The target is a GGDEF domain from a Xanthomonadales protein, part of a family known for making the bacterial messenger cyclic di-GMP.

Target sequence: LTGLPNRRAFDLALKRALEAARREQRPLSLAMLDVDHFKAVNDKYSHSIGDTVLREVGRLLIETSRASDFAARVGGEEFALIFHDTTLVQARSTCERLRQAFHAQADWADVTDLQISFSAGLAEWNGEGESESALVQRADDALYQAKQDGRDRICIG

The starting design is a 66-residue minibinder: SLFERLKARLREAGPEGYREVVLAYRAEKFRSLGAIYSEEEFAELMRDAEENAADFVEIVLRELAQ

The site spans the target's opening loop (L1 to N6), the helix from R8 to E24, another helix carrying R55 to E63, the loop after it, and strand residues including F70 and H84. All structures and binding changes here come from computational prediction, with nothing measured. Each variant is compared with the parent, the best design so far.

## Variant 1: S32M/Y37F

S32M/Y37F is predicted to diminish binding. In the binder's second helix, M32 gains contact with target A67. In the following loop, F37 keeps tyrosine's contacts with target A13 and R16 but loses L12. Either change could be responsible.

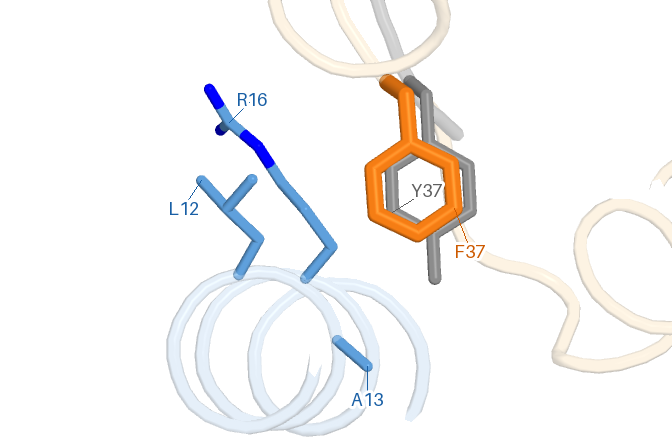
Y37F beside target L12, A13 and R16, with the old side chain gray, the new one orange and target residues blue. Throughout, dashed lines are the polar contacts of just the one model drawn; the description keeps to bonds found in a majority of the models.

## Variant 2: L45F/D48T

L45F/D48T, in the binder's third helix, is predicted to diminish binding sharply, and the complex cannot be placed reliably. In the parent, L45 rests against target A9 and L12, while D48 hydrogen-bonds to target N6. A bulkier ring and a shorter, branched polar group could each disturb that fit.

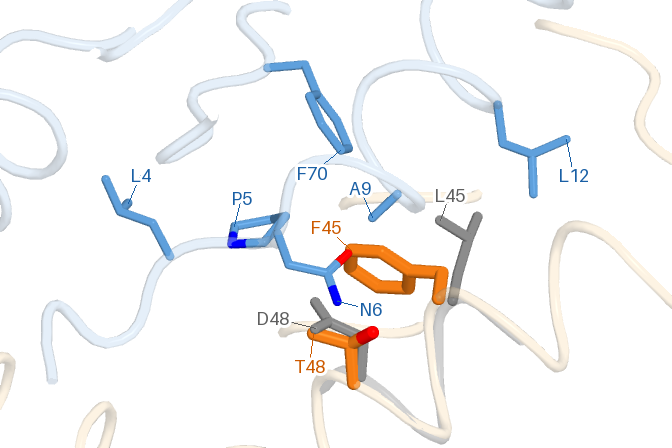
L45F/D48T laid onto the parent's pose, near target N6, A9 and L12.

## Variant 3: R26W

R26W, in the second helix, is predicted to boost binding. Arginine's hydrogen bond to the target G3 backbone gives way to tryptophan lying against target P5, and binder K29 gains backbone partners in target R66 and A67. Aromatic rings pair well with proline, which may explain the gain. This becomes the parent.

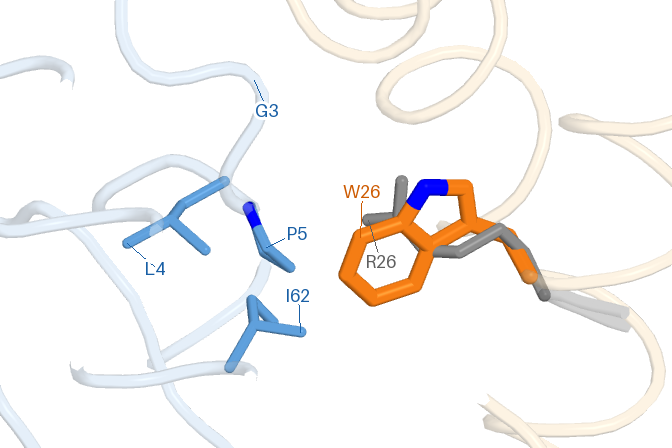
R26W with target G3, L4, P5 and I62.

## Variant 4: F3L/Y37R

Predicted binding falls steeply with F3L/Y37R. In the binder's first helix, L3 meets target E63 instead of I62. R37 gives up tyrosine's contacts with target L12 and R16 and sits near target R23. Repulsion between the arginines is plausible, though F3L may contribute too.

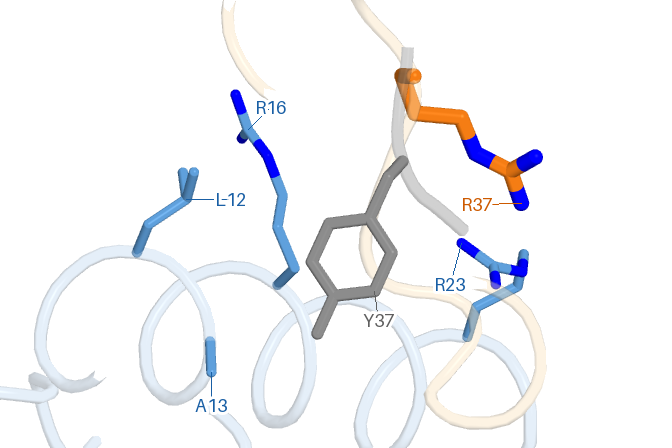
Y37R among target L12, A13, R16 and R23.

## Variant 5: L45F/D48E

L45F/D48E is predicted to diminish binding. F45 still touches target A9 and L12, and E48 keeps the hydrogen bonds to target N6 while also reaching P5. The contacts offer no clear explanation for the loss.

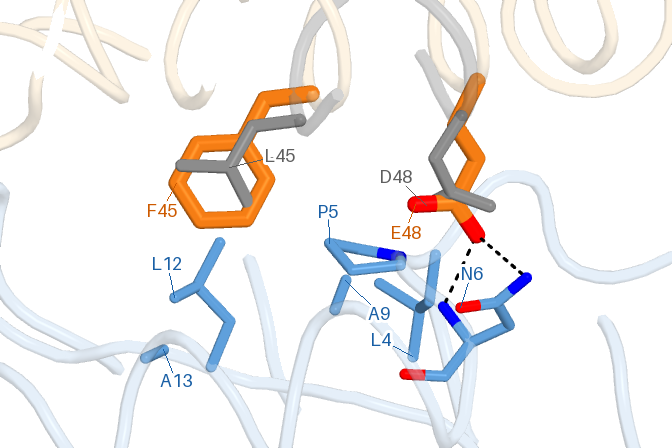
L45F/D48E beside target P5, N6, A9 and L12.

## Variant 6: S32K

S32K leaves predicted binding essentially unchanged. Serine only grazes target A67 and S68, whereas the longer lysine rests against A67. That extra contact apparently adds little, and the parent keeps serine.

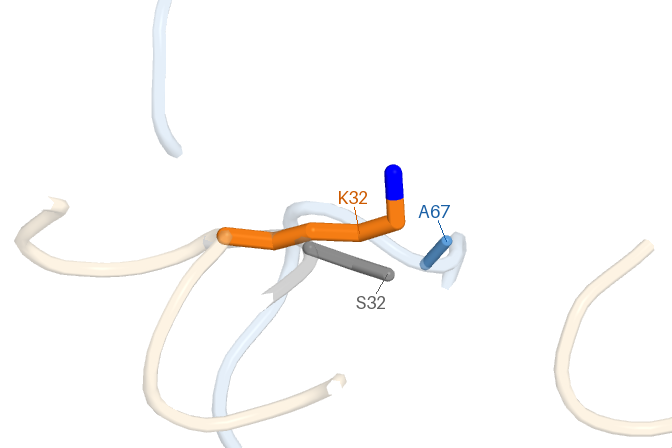
S32K next to target A67.

## Variant 7: D48S

With D48S, binding is predicted to diminish. Aspartate hydrogen-bonds to both the backbone and side chain of target N6, while serine keeps only the backbone bond. It is probably too short to engage the whole asparagine.

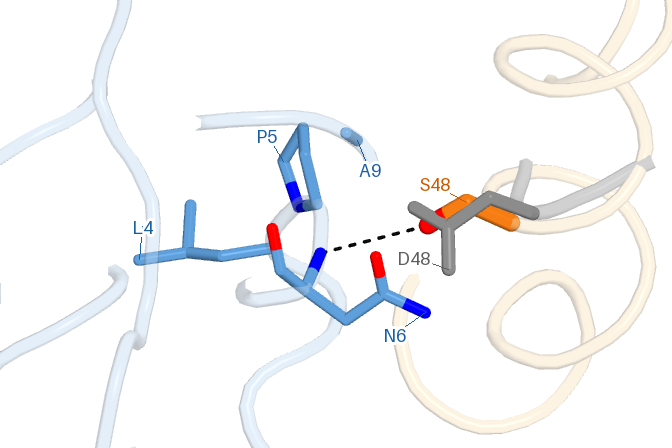
D48S near target L4, P5, N6 and A9.

## Variant 8: E41M

E41M, in the third helix, is predicted to diminish binding greatly, leaving no dependable bound arrangement. The parent's glutamate touches target L12 and forms a salt bridge with R16. Methionine could supply the nonpolar contact but has no charge, suggesting that the salt bridge matters.

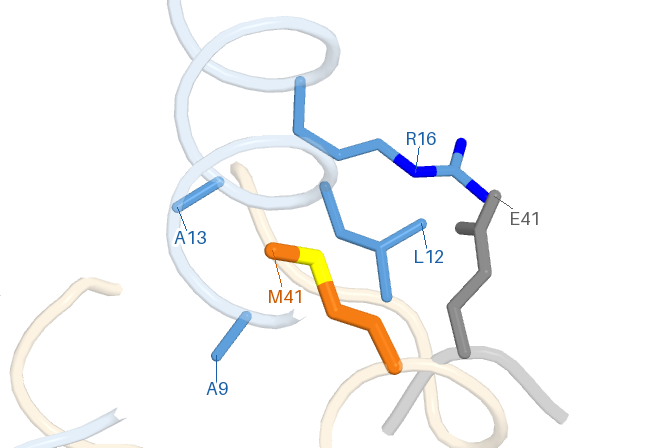
E41M with target A9, L12, A13 and R16.

## Variant 9: Y37L

A large drop in binding is predicted for Y37L. Leucine still meets target R16 but loses L12, and binder L33 slips away from target S68. Every replacement tried here loses L12, so tyrosine's ring and hydroxyl may provide the necessary reach.

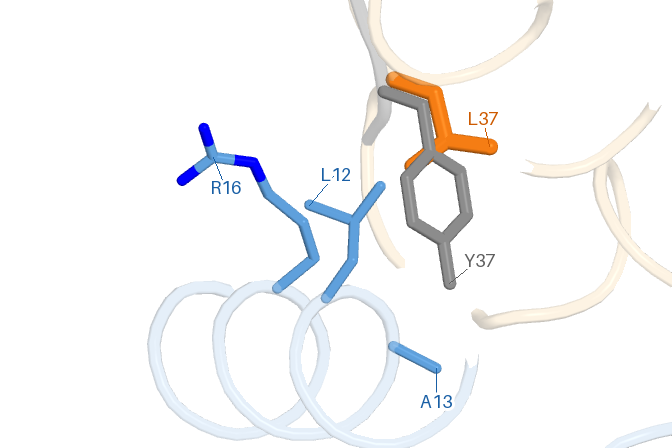
Y37L facing target L12, A13 and R16.

## Variant 10: F30L/I59D

F30L/I59D is predicted to diminish binding substantially. In the second helix, L30 retains contact with target F70. In the third, D59 trades isoleucine's contacts with target T2 and R59 for a salt bridge with R55. The new charge pair seemingly cannot offset the reduced nonpolar surface, though the two changes cannot be separated.

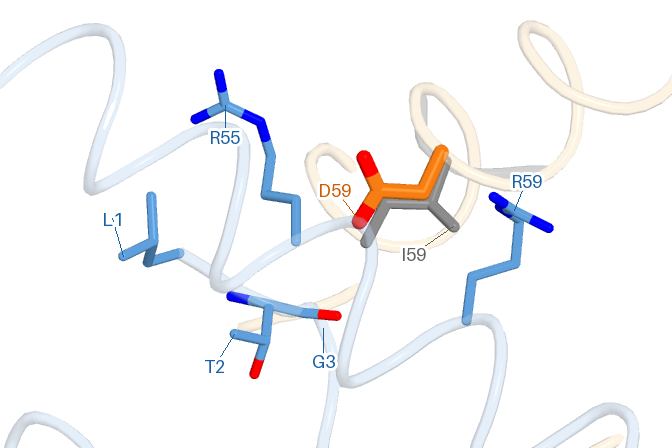
I59D near target T2, R55 and R59.

## Variant 11: F3L/F56R

F3L/F56R brings a severe predicted loss of binding, with the binder's placement uncertain. Both parent phenylalanines touch target I62, and F56, in the third helix, also covers target G3. Shrinking one and putting a charge in place of the other probably disrupts this nonpolar cluster.

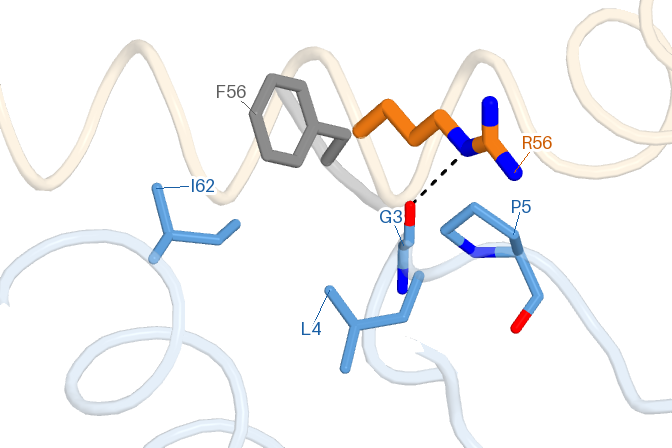
F56R beside target G3, L4, P5 and I62.

## Variant 12: L33M

L33M, in the loop after the second helix, is predicted to boost binding. Leucine touches target S68, F70 and H84. Methionine lets go of S68, keeps the others, reaches target A17 and I82, and makes a backbone hydrogen bond to H84. Its longer, flexible chain seems to fill this pocket better, and the change is carried forward.

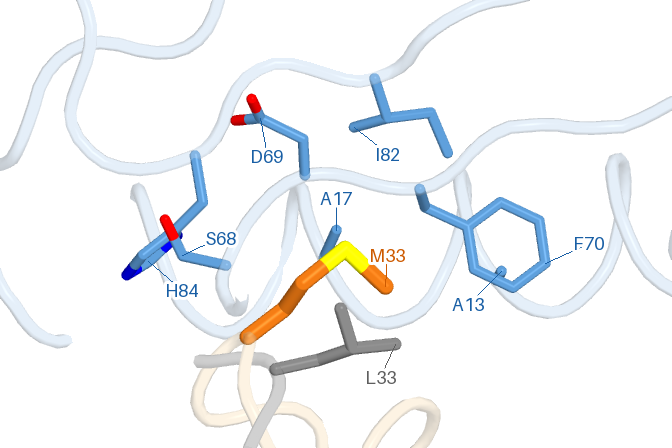
L33M among target A17, S68, F70, I82 and H84.

## Variant 13: I36V/F56L

Predicted binding holds roughly steady with I36V/F56L. Loop residue 36 only brushes target R16 and R23 either way, and L56 loosens phenylalanine's contact with target G3 and I62. Smaller nonpolar residues appear tolerable here, but neither is adopted.

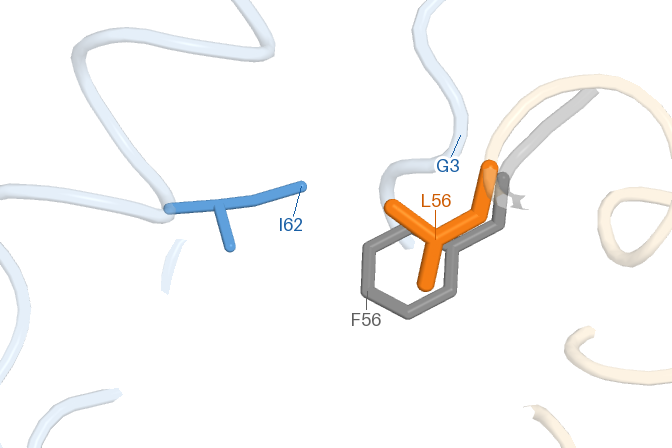
F56L opposite target G3 and I62.

## Variant 14: A35I/D48Q

A35I/D48Q is predicted to diminish binding markedly. Q48 preserves the hydrogen bonds to target N6, although it drops the charge. In the loop, I35 extends alanine's contact with target R16 to A17 and H84, while binder M33 loses target A17, F70 and I82. Isoleucine may crowd methionine out, but D48Q could share the blame.

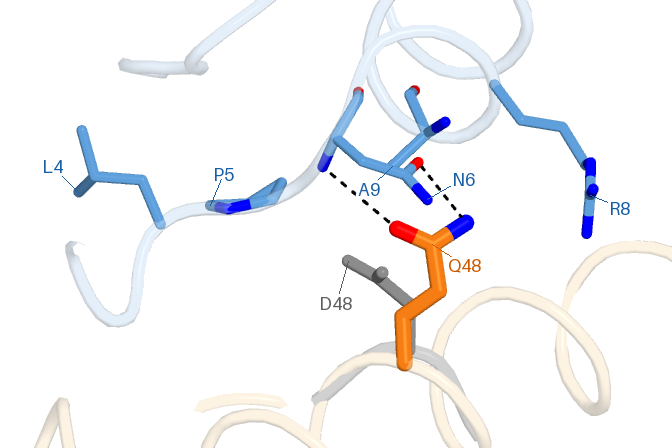
D48Q with target P5, N6, R8 and A9.

## Variant 15: E41R/E63M

For E41R/E63M, predicted binding plunges and no trustworthy complex emerges. Both changes remove salt bridges, from binder E41 to target R16 and from binder E63, late in the third helix, to target R59. R41 would also face a like charge. The earlier E41M result suggests that losing this glutamate could suffice.

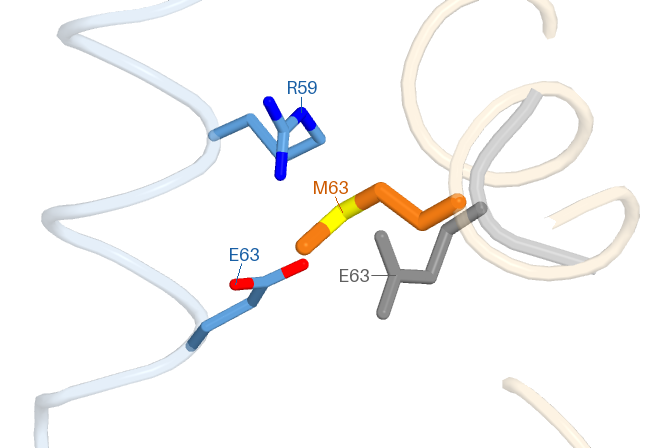
E63M laid onto the parent's pose, near target R59 and E63.

## Variant 16: R62Q

R62Q, near the end of the third helix, makes no appreciable difference to predicted binding. Neither arginine nor glutamine keeps a lasting contact with the target, which fits that result. The parent stays as it is.

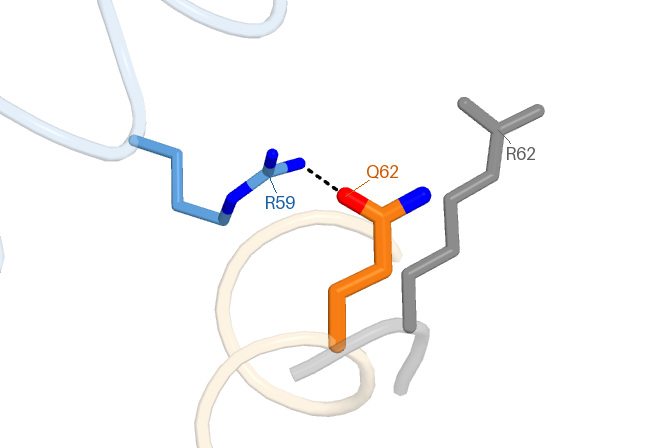
R62Q with target R59.

## Variant 17: R62Q/E63S

R62Q/E63S is predicted to boost binding. Q62 only skims target R59. Binder E63 had a salt bridge with that arginine but also sat against the target's own E63. Serine still touches R59 and replaces the like-charge pairing with a hydrogen bond. Since R62Q alone was neutral, E63S probably drives the gain, perhaps with its neighbor's help. Both are kept.

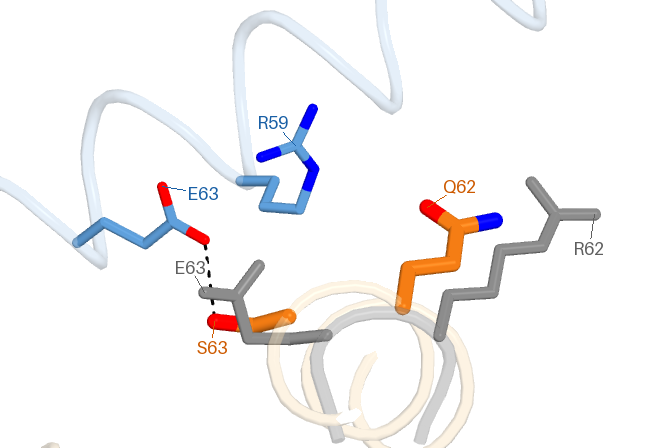
R62Q/E63S facing target R59 and E63.

## What this target wants

The best design carries R26W/L33M/R62Q/E63S and is predicted to bind far better than the start, with a confidently modelled interface.

Final sequence: SLFERLKARLREAGPEGYREVVLAYWAEKFRSMGAIYSEEEFAELMRDAEENAADFVEIVLQSLAQ

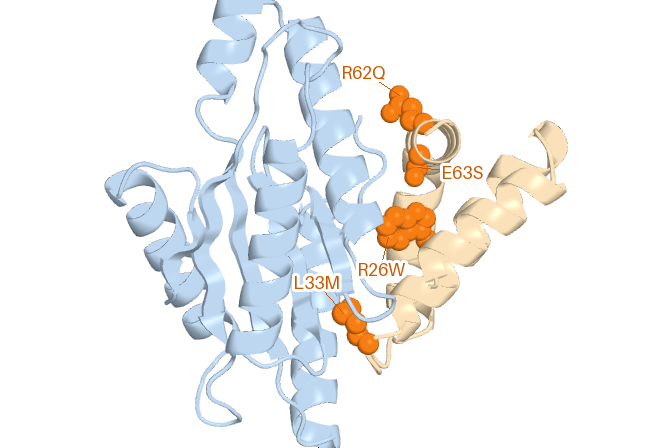
The final complex, with the target pale blue, the binder pale orange and the changed side chains as orange spheres.

The predictions favor well-fitted nonpolar side chains on the binder: tryptophan at 26 against target P5, methionine at 33 reaching target F70, I82 and H84, and tyrosine at 37 across target L12, A13 and R16. Among polar residues, they favor glutamate at 41 for target R16, aspartate at 48 for target N6, and a small hydrogen-bonding residue at 63 opposite target E63.

Paired changes give weaker grounds for keeping binder F3, F30, L45 and I59, and a small residue at 35. Binder positions 32, 36 and 62 look more forgiving, and 56 appears to accept leucine. The predictions argue against positive charge at binder 37 or 41 beside the target's arginines, charge at 56 or 59, and bulk that crowds M33.